Design review: a nanobody against the NTF2-related export protein from Mytilus

The target is the NTF2-related export protein from the mussel Mytilus, and the sequence used here may be only one domain of it. Proteins of this family are known for helping to carry messenger RNA out of the nucleus. The binder is a nanobody of 116 residues, a single antibody domain that reaches its target mainly through three loops, CDR1, CDR2 and CDR3. Every structure and every outcome below was computed, not measured, so whether any of these designs really binds is unknown.

Target sequence: MTSSLSNTELSTKVDQAAEAGEQFSKLYYETTDKKRHLLQKLYLDSATVVWNGNAVKGLEEIIKFYDTIPTSEHNLDSLDCQPLTDQISGGQMTICVKTLGTVKYDKAKPKIFHQNFILTSVNNVWKIVSDSFRFQE

Starting nanobody sequence: EVQLVESGGGLVQAGGSLRLSCAASGSISDFDGVGWYRQAPGKQRVVVASIDFIGSTNYSNSVKGRFTISRDNAKNTVYLQMNSLKPEDTAVYYCWLRGFYGEEYWGQGTQVTVSS

In silico complex, binder last:
């Protein structure tokens, strides 16, 4: 399946993944900063989060965890997005989105962060499967 | 709030073709999914075709090979090209959008009638 795509078809799929990743990232940080009560809608029930090394599993626990995080203001500096192979998704399209930026909590100084999402489609609905967040020293 | 306006329905003989259009009042690229559903008389509304936000298409088995869904993000329009129409394709066709938070938006529907 990999060797039959034309250069145009491959370029189109990469562009689609990049656009999707950009749209998702805008939505995610807007949700986190301004509509946090809707954040649960973006995660699979079985999703996992690792936040600065602290693992949280399952939607209920993820939402409880985010309720402990102060009101945030994220500014995204860069983004990389690429599709993942079918091995992870079991045949469903999966994309990886990596972000880098700064986040400010209340009146604290901004911190540099990076975050990695794995998104997959379940019944044609895209959700976060895995979310890894870390402050950069 | 997004508004959806369908057009292109009508009466057509079996074997004929129709092209449905759906104009959205907002950017369709901001949505998790776009597509078409149909409701035949006395039946439940069922999916016909959809496009997810990464561009993957999905079709019901009854229309595969005959119908083609497409979108034009610059015009905020979704299309359904319907070829080789059969009397069983007779239904009200609804344009549909799904937001990332699970919200759904529906058009008013356009009637497609296929005579034998």
């Amino acid at each position: 399946m990999t060797s039959s795509l034309s250069n145009t078809e491959l370029s189109t799929k990469v562009d689609q993944a990049a656009e999707a990743g950009e749209q998702f990232s805008k939505l995610y940080y807007e949700t986190t900063d301004k509509k946090r009560h809707l954040l649960q809608k973006l995660y699979l029930d079985s999703a996992t989060v690792v936040w600065n090394g602290n693992a949280v599993k399952g939607l209920e626990e993820i939402i409880k965890f985010y309720d402990t995080i102060p009101t945030s203001e994220h500014n995204l500096d860069s983004l990389d997005c690429q599709p993942l192979t079918d091995q992870i998704s079991g045949g469903q399209m999966t994309i990886c989105v990596k972000t880098l930026g700064t986040v400010k909590y209340d009146k604290a100084k901004p911190k540099i962060f990076h975050q990695n999402f794995i998104l997959t489609s379940v019944n044609n609905v895209w959700k976060i499967v895995s979310d890894s967040f870390r402050f950069q020293e | 709030e997004v508004q959806l306006v369908e057009s292109g329905g009508g009466l057509v003989q079996a074997g004929g073709s129709l092209r449905l259009s759906c104009a959205a009042s907002g950017s369709i690229s901001d949505f998790d999914g776009v597509g078409w559903y149909r409701q035949a008389p006395g039946k439940q509304r069922v999916v016909v075709a959809s496009i997810d936000f990464i561009g993957s298409t999905n079709y019901s088995n009854s229309v595969k090979g005959r119908f083609t869904i497409s979108r034009d993000n610059a015009k905020n329009t979704v299309y359904l090209q319907m070829n080789s129409l059969k009397p069983e394709d007779t239904a009200v066709y609804y344009c549909w959008l799904r937001g990332f938070y699970g919200e759904e938006y529906w058009g008013q529907g356009t009637q497609v009638t296929v005579s034998s």

Residues are numbered sequentially along each chain, not by an antibody scheme. The site on the target combines helical residues (Gln16, Glu19, Ala20, Gln23, Phe24, Leu27, Thr31, Leu38, Lys41, Leu42), strand residues (Met93, Ser121, Val125, Trp126) and loop residues (Lys35, Gly90, Gly91, Asn123, Asn124). It is therefore a mixed surface, with greasy patches beside polar and positively charged groups. In the starting model, the nanobody's CDR1 and CDR2 lay mostly near Val125 and Trp126, while the CDR3 residues Phe100 and Tyr101 lay along the helices. Each design below changed the running best, which at the outset was the starting nanobody.

The first design carried D52E in CDR2. Asp52 of the binder hydrogen-bonded to the target's Trp126 and lay against it. The substitution was predicted to be very harmful, and the running best stayed as it was. The model offered no reliable placement for Glu52. The charge was unchanged, so the likely problem is the longer side chain.

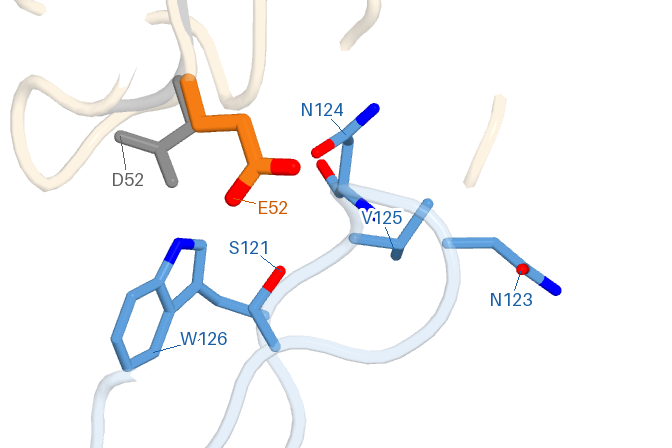
D52E on the binder, laid onto the earlier pose, with the old side chain in gray, the new one in orange and target residues including Asn124, Val125 and Trp126 in blue. The close-ups each come from a single predicted structure, whose polar contacts are dashed; the text goes by what most predictions agree on, which may be fewer bonds.

Next came F100Y in CDR3. Phe100 rested against the target's Leu27, a purely greasy contact. The design scored far below the running best and was dropped. No dependable pose came back for Tyr100. The two side chains differ only by a hydroxyl, so a polar group facing a greasy neighbor is the probable cause.

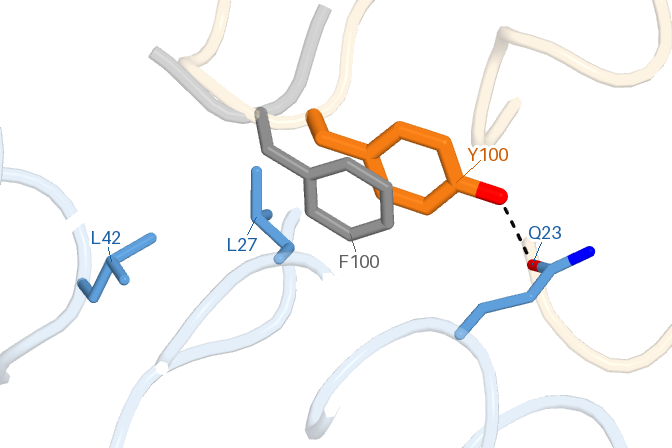
F100Y on the binder, beside the target's Gln23, Leu27 and Leu42.

The following design joined S29W in CDR1 to D52W in CDR2. Ser29 made only slight contact with the target's Gln23, while Asp52 held its hydrogen bond to Trp126. Together the substitutions were predicted to destabilize the complex severely, and neither was kept. Neither tryptophan could be placed with confidence. Bulk at both positions and the loss of the Asp52 carboxylate may each have contributed, but the pair cannot be separated.

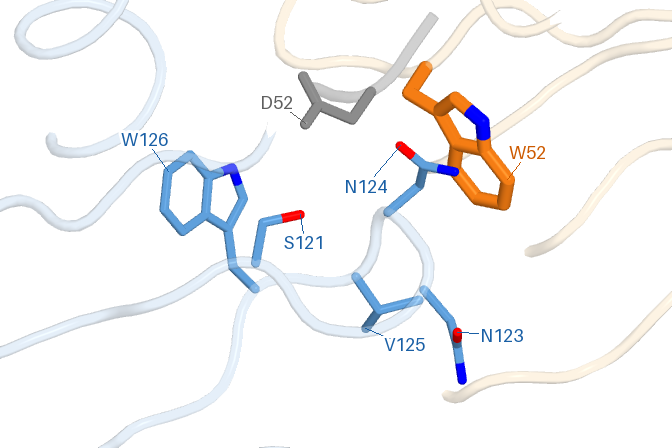
D52W on the binder, near the target's Asn124, Val125 and Trp126.

Y101F, in CDR3, was then tested. Tyr101 had the widest contact of any binder residue, touching the target's Leu27, Thr31, Leu38, Lys41 and Leu42 and hydrogen-bonding to Thr31. The design scored far below the running best, which was retained. The new contacts could not be modelled reliably. Phenylalanine keeps the ring but cannot make the hydrogen bond, and that loss may have been costly in this design.

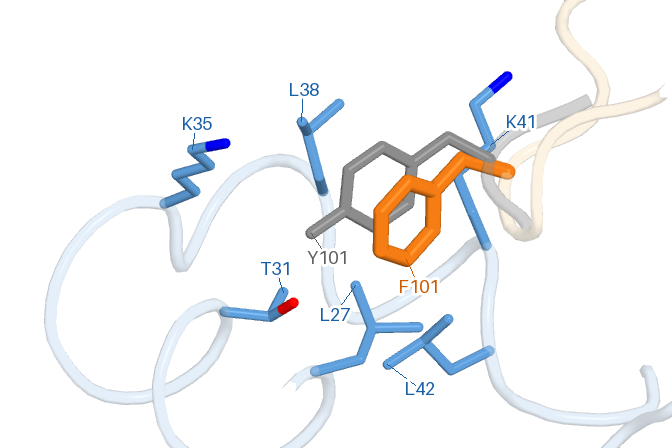
Y101F on the binder, laid onto the earlier pose, among the target's Thr31, Leu38, Lys41 and Leu42.

F100L returned to the CDR3 residue that met Leu27. It was predicted to be strongly harmful, so Phe100 remained. Leu100 had no trustworthy pose. Leucine is greasy but smaller and not aromatic, which suggests that greasiness alone was not enough here.

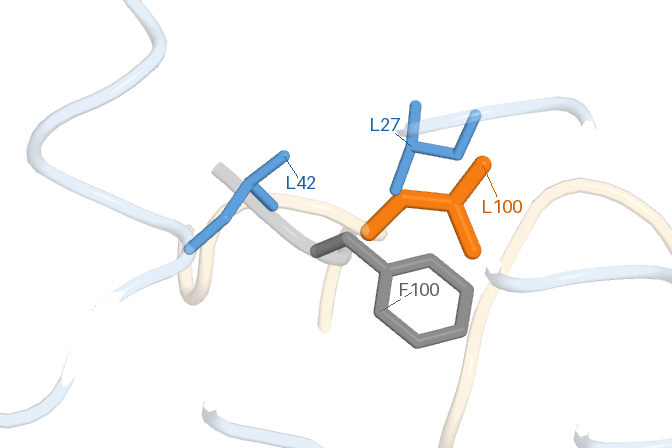
F100L on the binder, beside the target's Leu27 and Leu42.

Another design paired S29H in CDR1 with N58T in CDR2. Both old residues sat at the edge of the interface, Ser29 just reaching the target's Gln23 and Asn58 just reaching Asn124. The pair was predicted to destabilize the complex by a wide margin, and the running best was unchanged. Neither new residue was placed confidently. Such slight starting contacts do not explain so large a drop.

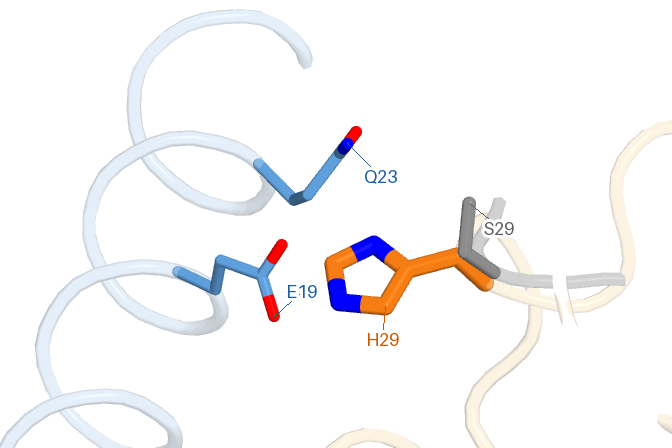
S29H on the binder, laid onto the earlier pose, near the target's Glu19 and Gln23.

F53R changed the CDR2 phenylalanine that lay against the target's Ala20 and Trp126. The outcome was a score far below the running best, and Phe53 was kept. The model could not settle on a position for Arg53. Putting a positive charge where a greasy ring had met greasy neighbors is the likely fault.

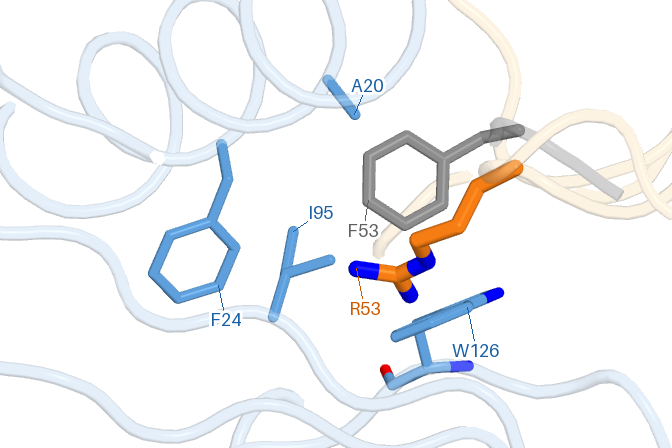
F53R on the binder, laid onto the earlier pose, with the target's Ala20, Phe24, Ile95 and Trp126.

R98Y was made in CDR3. The side chain of Arg98 hydrogen-bonded to the backbone of the target's Asn124 and touched Val125. This design scored above the running best and replaced it, so Tyr98 was carried forward. Tyr98 kept the contact with Val125, although the hydrogen bond was no longer seen. An aromatic ring may simply suit greasy Val125 better than a charged chain does.

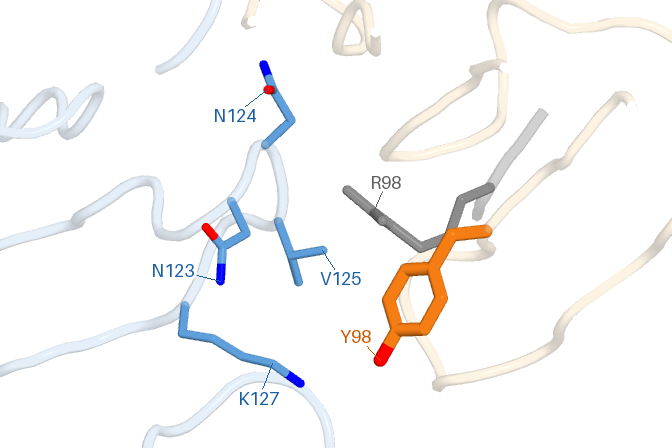
R98Y on the binder, near the target's Asn123, Asn124, Val125 and Lys127.

With Tyr98 in place, D32Q was tried in CDR1. Asp32 touched the target's Val125, and its side chain hydrogen-bonded to the backbone of Trp126. The substitution was predicted to be helpful, and Gln32 joined the running best. Gln32 kept both interactions; elsewhere, the backbone of Ser29 gained a hydrogen bond to Gln23, and Phe53 reached Leu119. It seems a negative charge was not needed at this position.

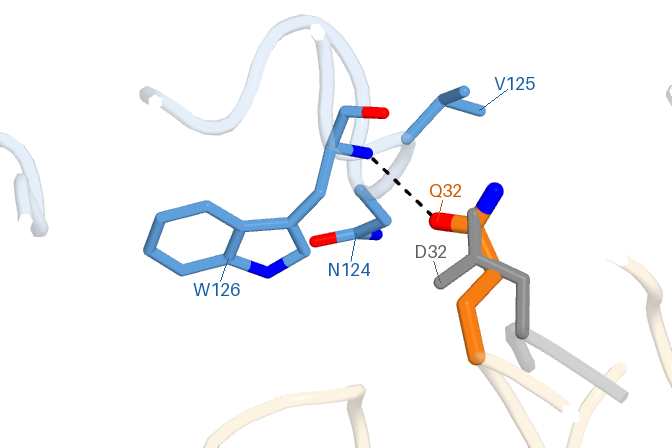
D32Q on the binder, beside the target's Asn124, Val125 and Trp126.

Y101Q then replaced the CDR3 tyrosine that spanned Leu27, Thr31, Leu38, Lys41 and Leu42 on the target. It was predicted to destabilize the complex greatly, and Tyr101 stayed. No confident arrangement was found for Gln101. Glutamine is polar but has no ring, so the loss of aromatic surface is the probable reason.

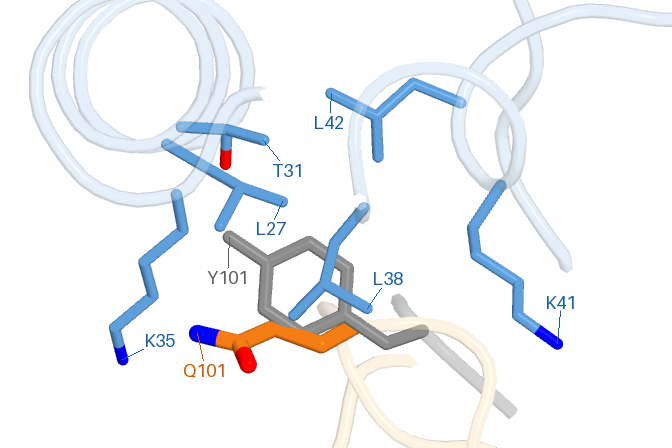
Y101Q on the binder, among the target's Leu27, Thr31, Leu38 and Leu42.

Two CDR2 substitutions followed together, I54V+S56I. Ile54 touched the target's Ala20, Met93, Ile95 and Trp126, whereas Ser56 made only a glancing contact with Met93. The design scored above the running best, and both changes were carried forward. The binder shifted on the target. Val54 now met Glu19 and Ala20, and Ile56 met Gln16 while its backbone hydrogen-bonded to Asn124. Ser50 also gained hydrogen bonds to Asn124, through backbone and side chain, and Asp52 came to touch that residue. In exchange, Phe53 lost Ile95 and Leu119, and the Ser29 backbone lost its bond to Gln23. The new contacts around Asn124 may account for the gain, but the credit cannot be divided between the two substitutions.

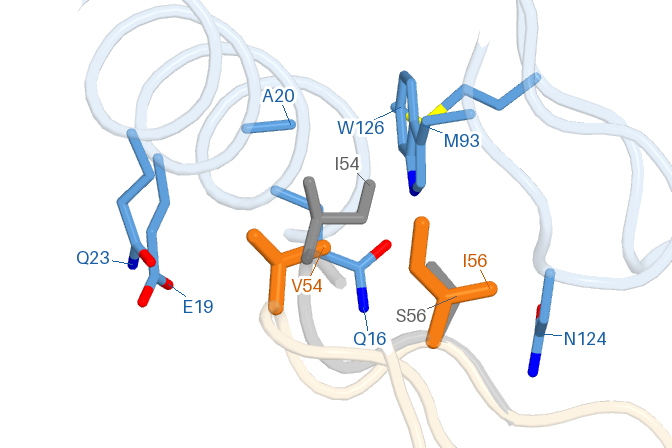
I54V and S56I on the binder, with the old binder laid onto the new pose, near the target's Gln16, Glu19, Ala20, Met93 and Asn124.

Q32M in CDR1 was combined with N58L in CDR2. Gln32 touched the target's Val125 and Trp126 and hydrogen-bonded to the backbone of Trp126, while Asn58 hydrogen-bonded to Asn123. The pair was predicted to stabilize the complex, and both entered the running best. Met32 kept its two neighbors without the hydrogen bond, and Leu58 lay against Gly91, Asn123 and Asn124. Greasy contact seems to have made up for two lost hydrogen bonds, though the share of each substitution is unknown.

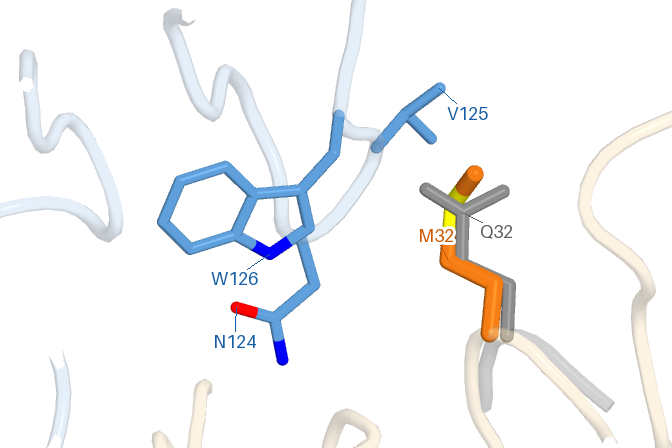
Q32M on the binder, near the target's Asn124, Val125 and Trp126.

L58H+Y101E altered CDR2 and CDR3 at once. Leu58 had the contacts just described, and Tyr101 hydrogen-bonded to the target's Thr31 while touching Lys35, Leu38, Lys41 and Leu42 as well. The design scored far below the running best, and neither change was kept. The binder took up a different pose, in which His58 met Gln23, and Glu101 formed a salt bridge with Lys127 and a backbone hydrogen bond to Asn123. One new salt bridge probably could not replace the broad contact of Tyr101, but the two substitutions were not tested apart.

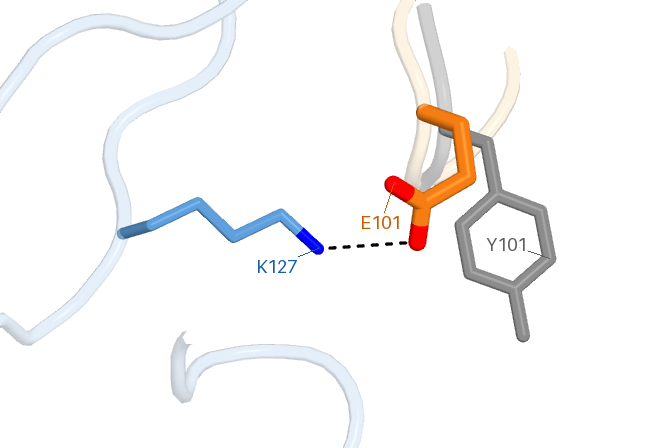
Y101E on the binder, with the old binder laid onto the new pose, near the target's Lys127.

Y101F was tested again, now in the improved background. Tyr101 still held its hydrogen bond to Thr31 and its place among Lys35, Leu38, Lys41 and Leu42. This time the substitution was predicted to be harmless, with a score about level with the running best, and Tyr101 was retained. Phe101 lost the hydrogen bond and Lys35 but touched Leu27, and Phe100 lost Phe24. The ring appears to supply most of what this background needs from position 101.

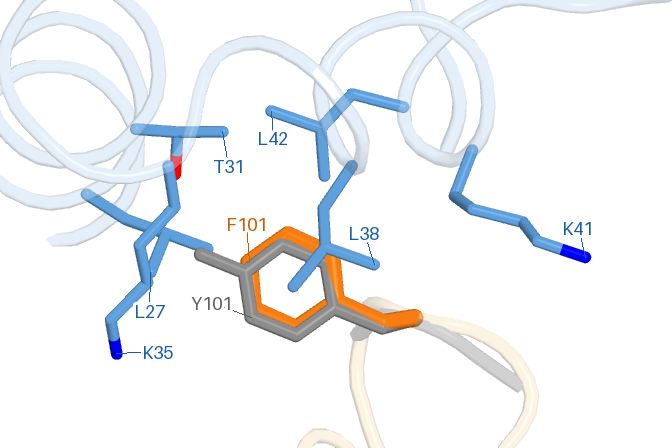
Y101F on the binder in the later background, among the target's Leu27, Thr31, Lys35, Leu38 and Leu42.

S50D changed the CDR2 serine that hydrogen-bonded to the target's Asn124. It was predicted to be severely harmful, and Ser50 stayed. Asp50 had no reliable pose. Aspartate is larger and negatively charged, and either property could have upset a spot that held a small neutral residue.

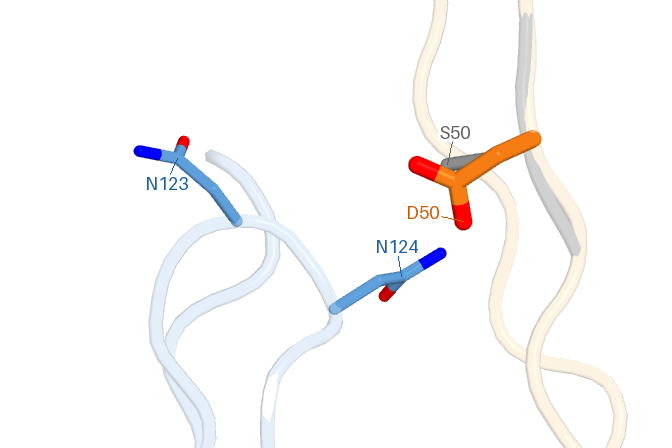
S50D on the binder, laid onto the earlier pose, beside the target's Asn123 and Asn124.

V54L was made in CDR2, where Val54 touched the target's Gln16, Glu19 and Ala20. The design scored below the running best, a plain loss but not a collapse, and Val54 was kept. Leu54 held all three contacts and added Trp126. Tyr101 gained Leu27 but lost Lys35, and Phe100 lost Phe24. These mixed changes do not clearly explain the result, though the extra bulk may have disturbed the fit.

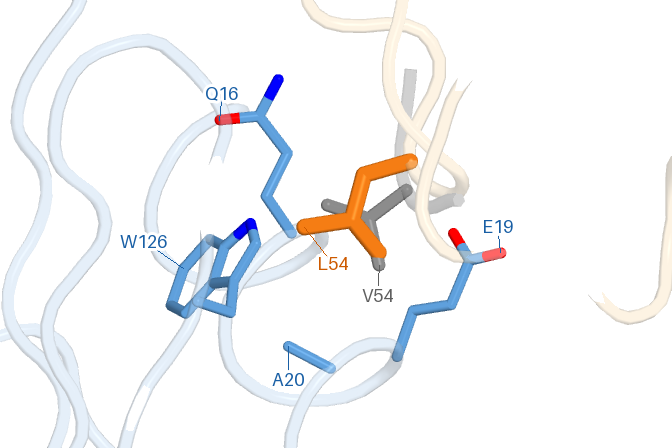
V54L on the binder, near the target's Gln16, Glu19, Ala20 and Trp126.

The overall best was therefore the design that added Q32M+N58L. It differs from the starting nanobody by D32M, I54V, S56I, N58L and R98Y, is predicted to be far better than the start, and has a confidently modelled interface.

Best design sequence: EVQLVESGGGLVQAGGSLRLSCAASGSISDFMGVGWYRQAPGKQRVVVASIDFVGITLYSNSVKGRFTISRDNAKNTVYLQMNSLKPEDTAVYYCWLYGFYGEEYWGQGTQVTVSS

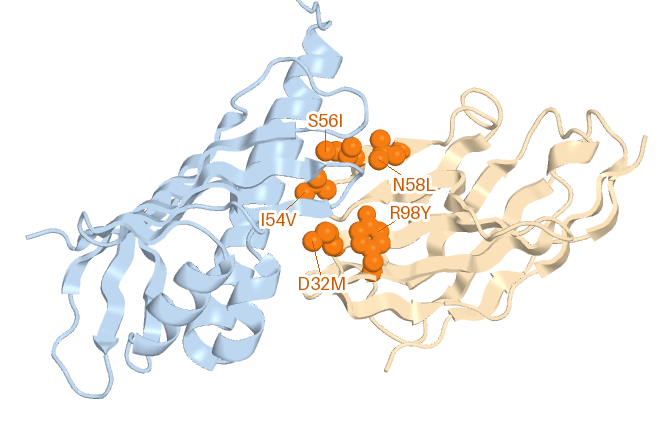
The whole complex of the best design, with the target in pale blue, the binder in pale orange and the side chains changed from the start as orange spheres.

For the next binder, the predictions favor keeping aromatic side chains where this site is greasy. Position 100 wants phenylalanine against Phe24 and Leu27, since both tyrosine and leucine failed there in the starting design. Position 53 wants phenylalanine against Ala20, Gln23 and Trp126, and arginine should be avoided. Position 101 wants an aromatic ring across Leu38, Lys41 and Leu42. Tyrosine is the safer choice, because phenylalanine failed in the starting design and was harmless only later. Glutamine failed, and so did glutamate, though the latter came with L58H.

Around Asn124 and Trp126, the predictions favor small, exact polar groups: serine at 50 and aspartate at 52. Aspartate at 50 and glutamate at 52 were both strongly unfavorable. Tyrosine at 98 is preferred over arginine, and in the best design it hydrogen-bonds to the backbone of Asn124.

At the remaining positions, greasy side chains of moderate size are favored. Position 32 improved as its charge was removed, and methionine there was better still, though it arrived with leucine at 58. Valine at 54 and isoleucine at 56 also came as a pair, but leucine at 54 was worse than valine. Histidine and threonine at 58 appeared only in failed pairs, as did both changes at 29, so those positions remain open questions.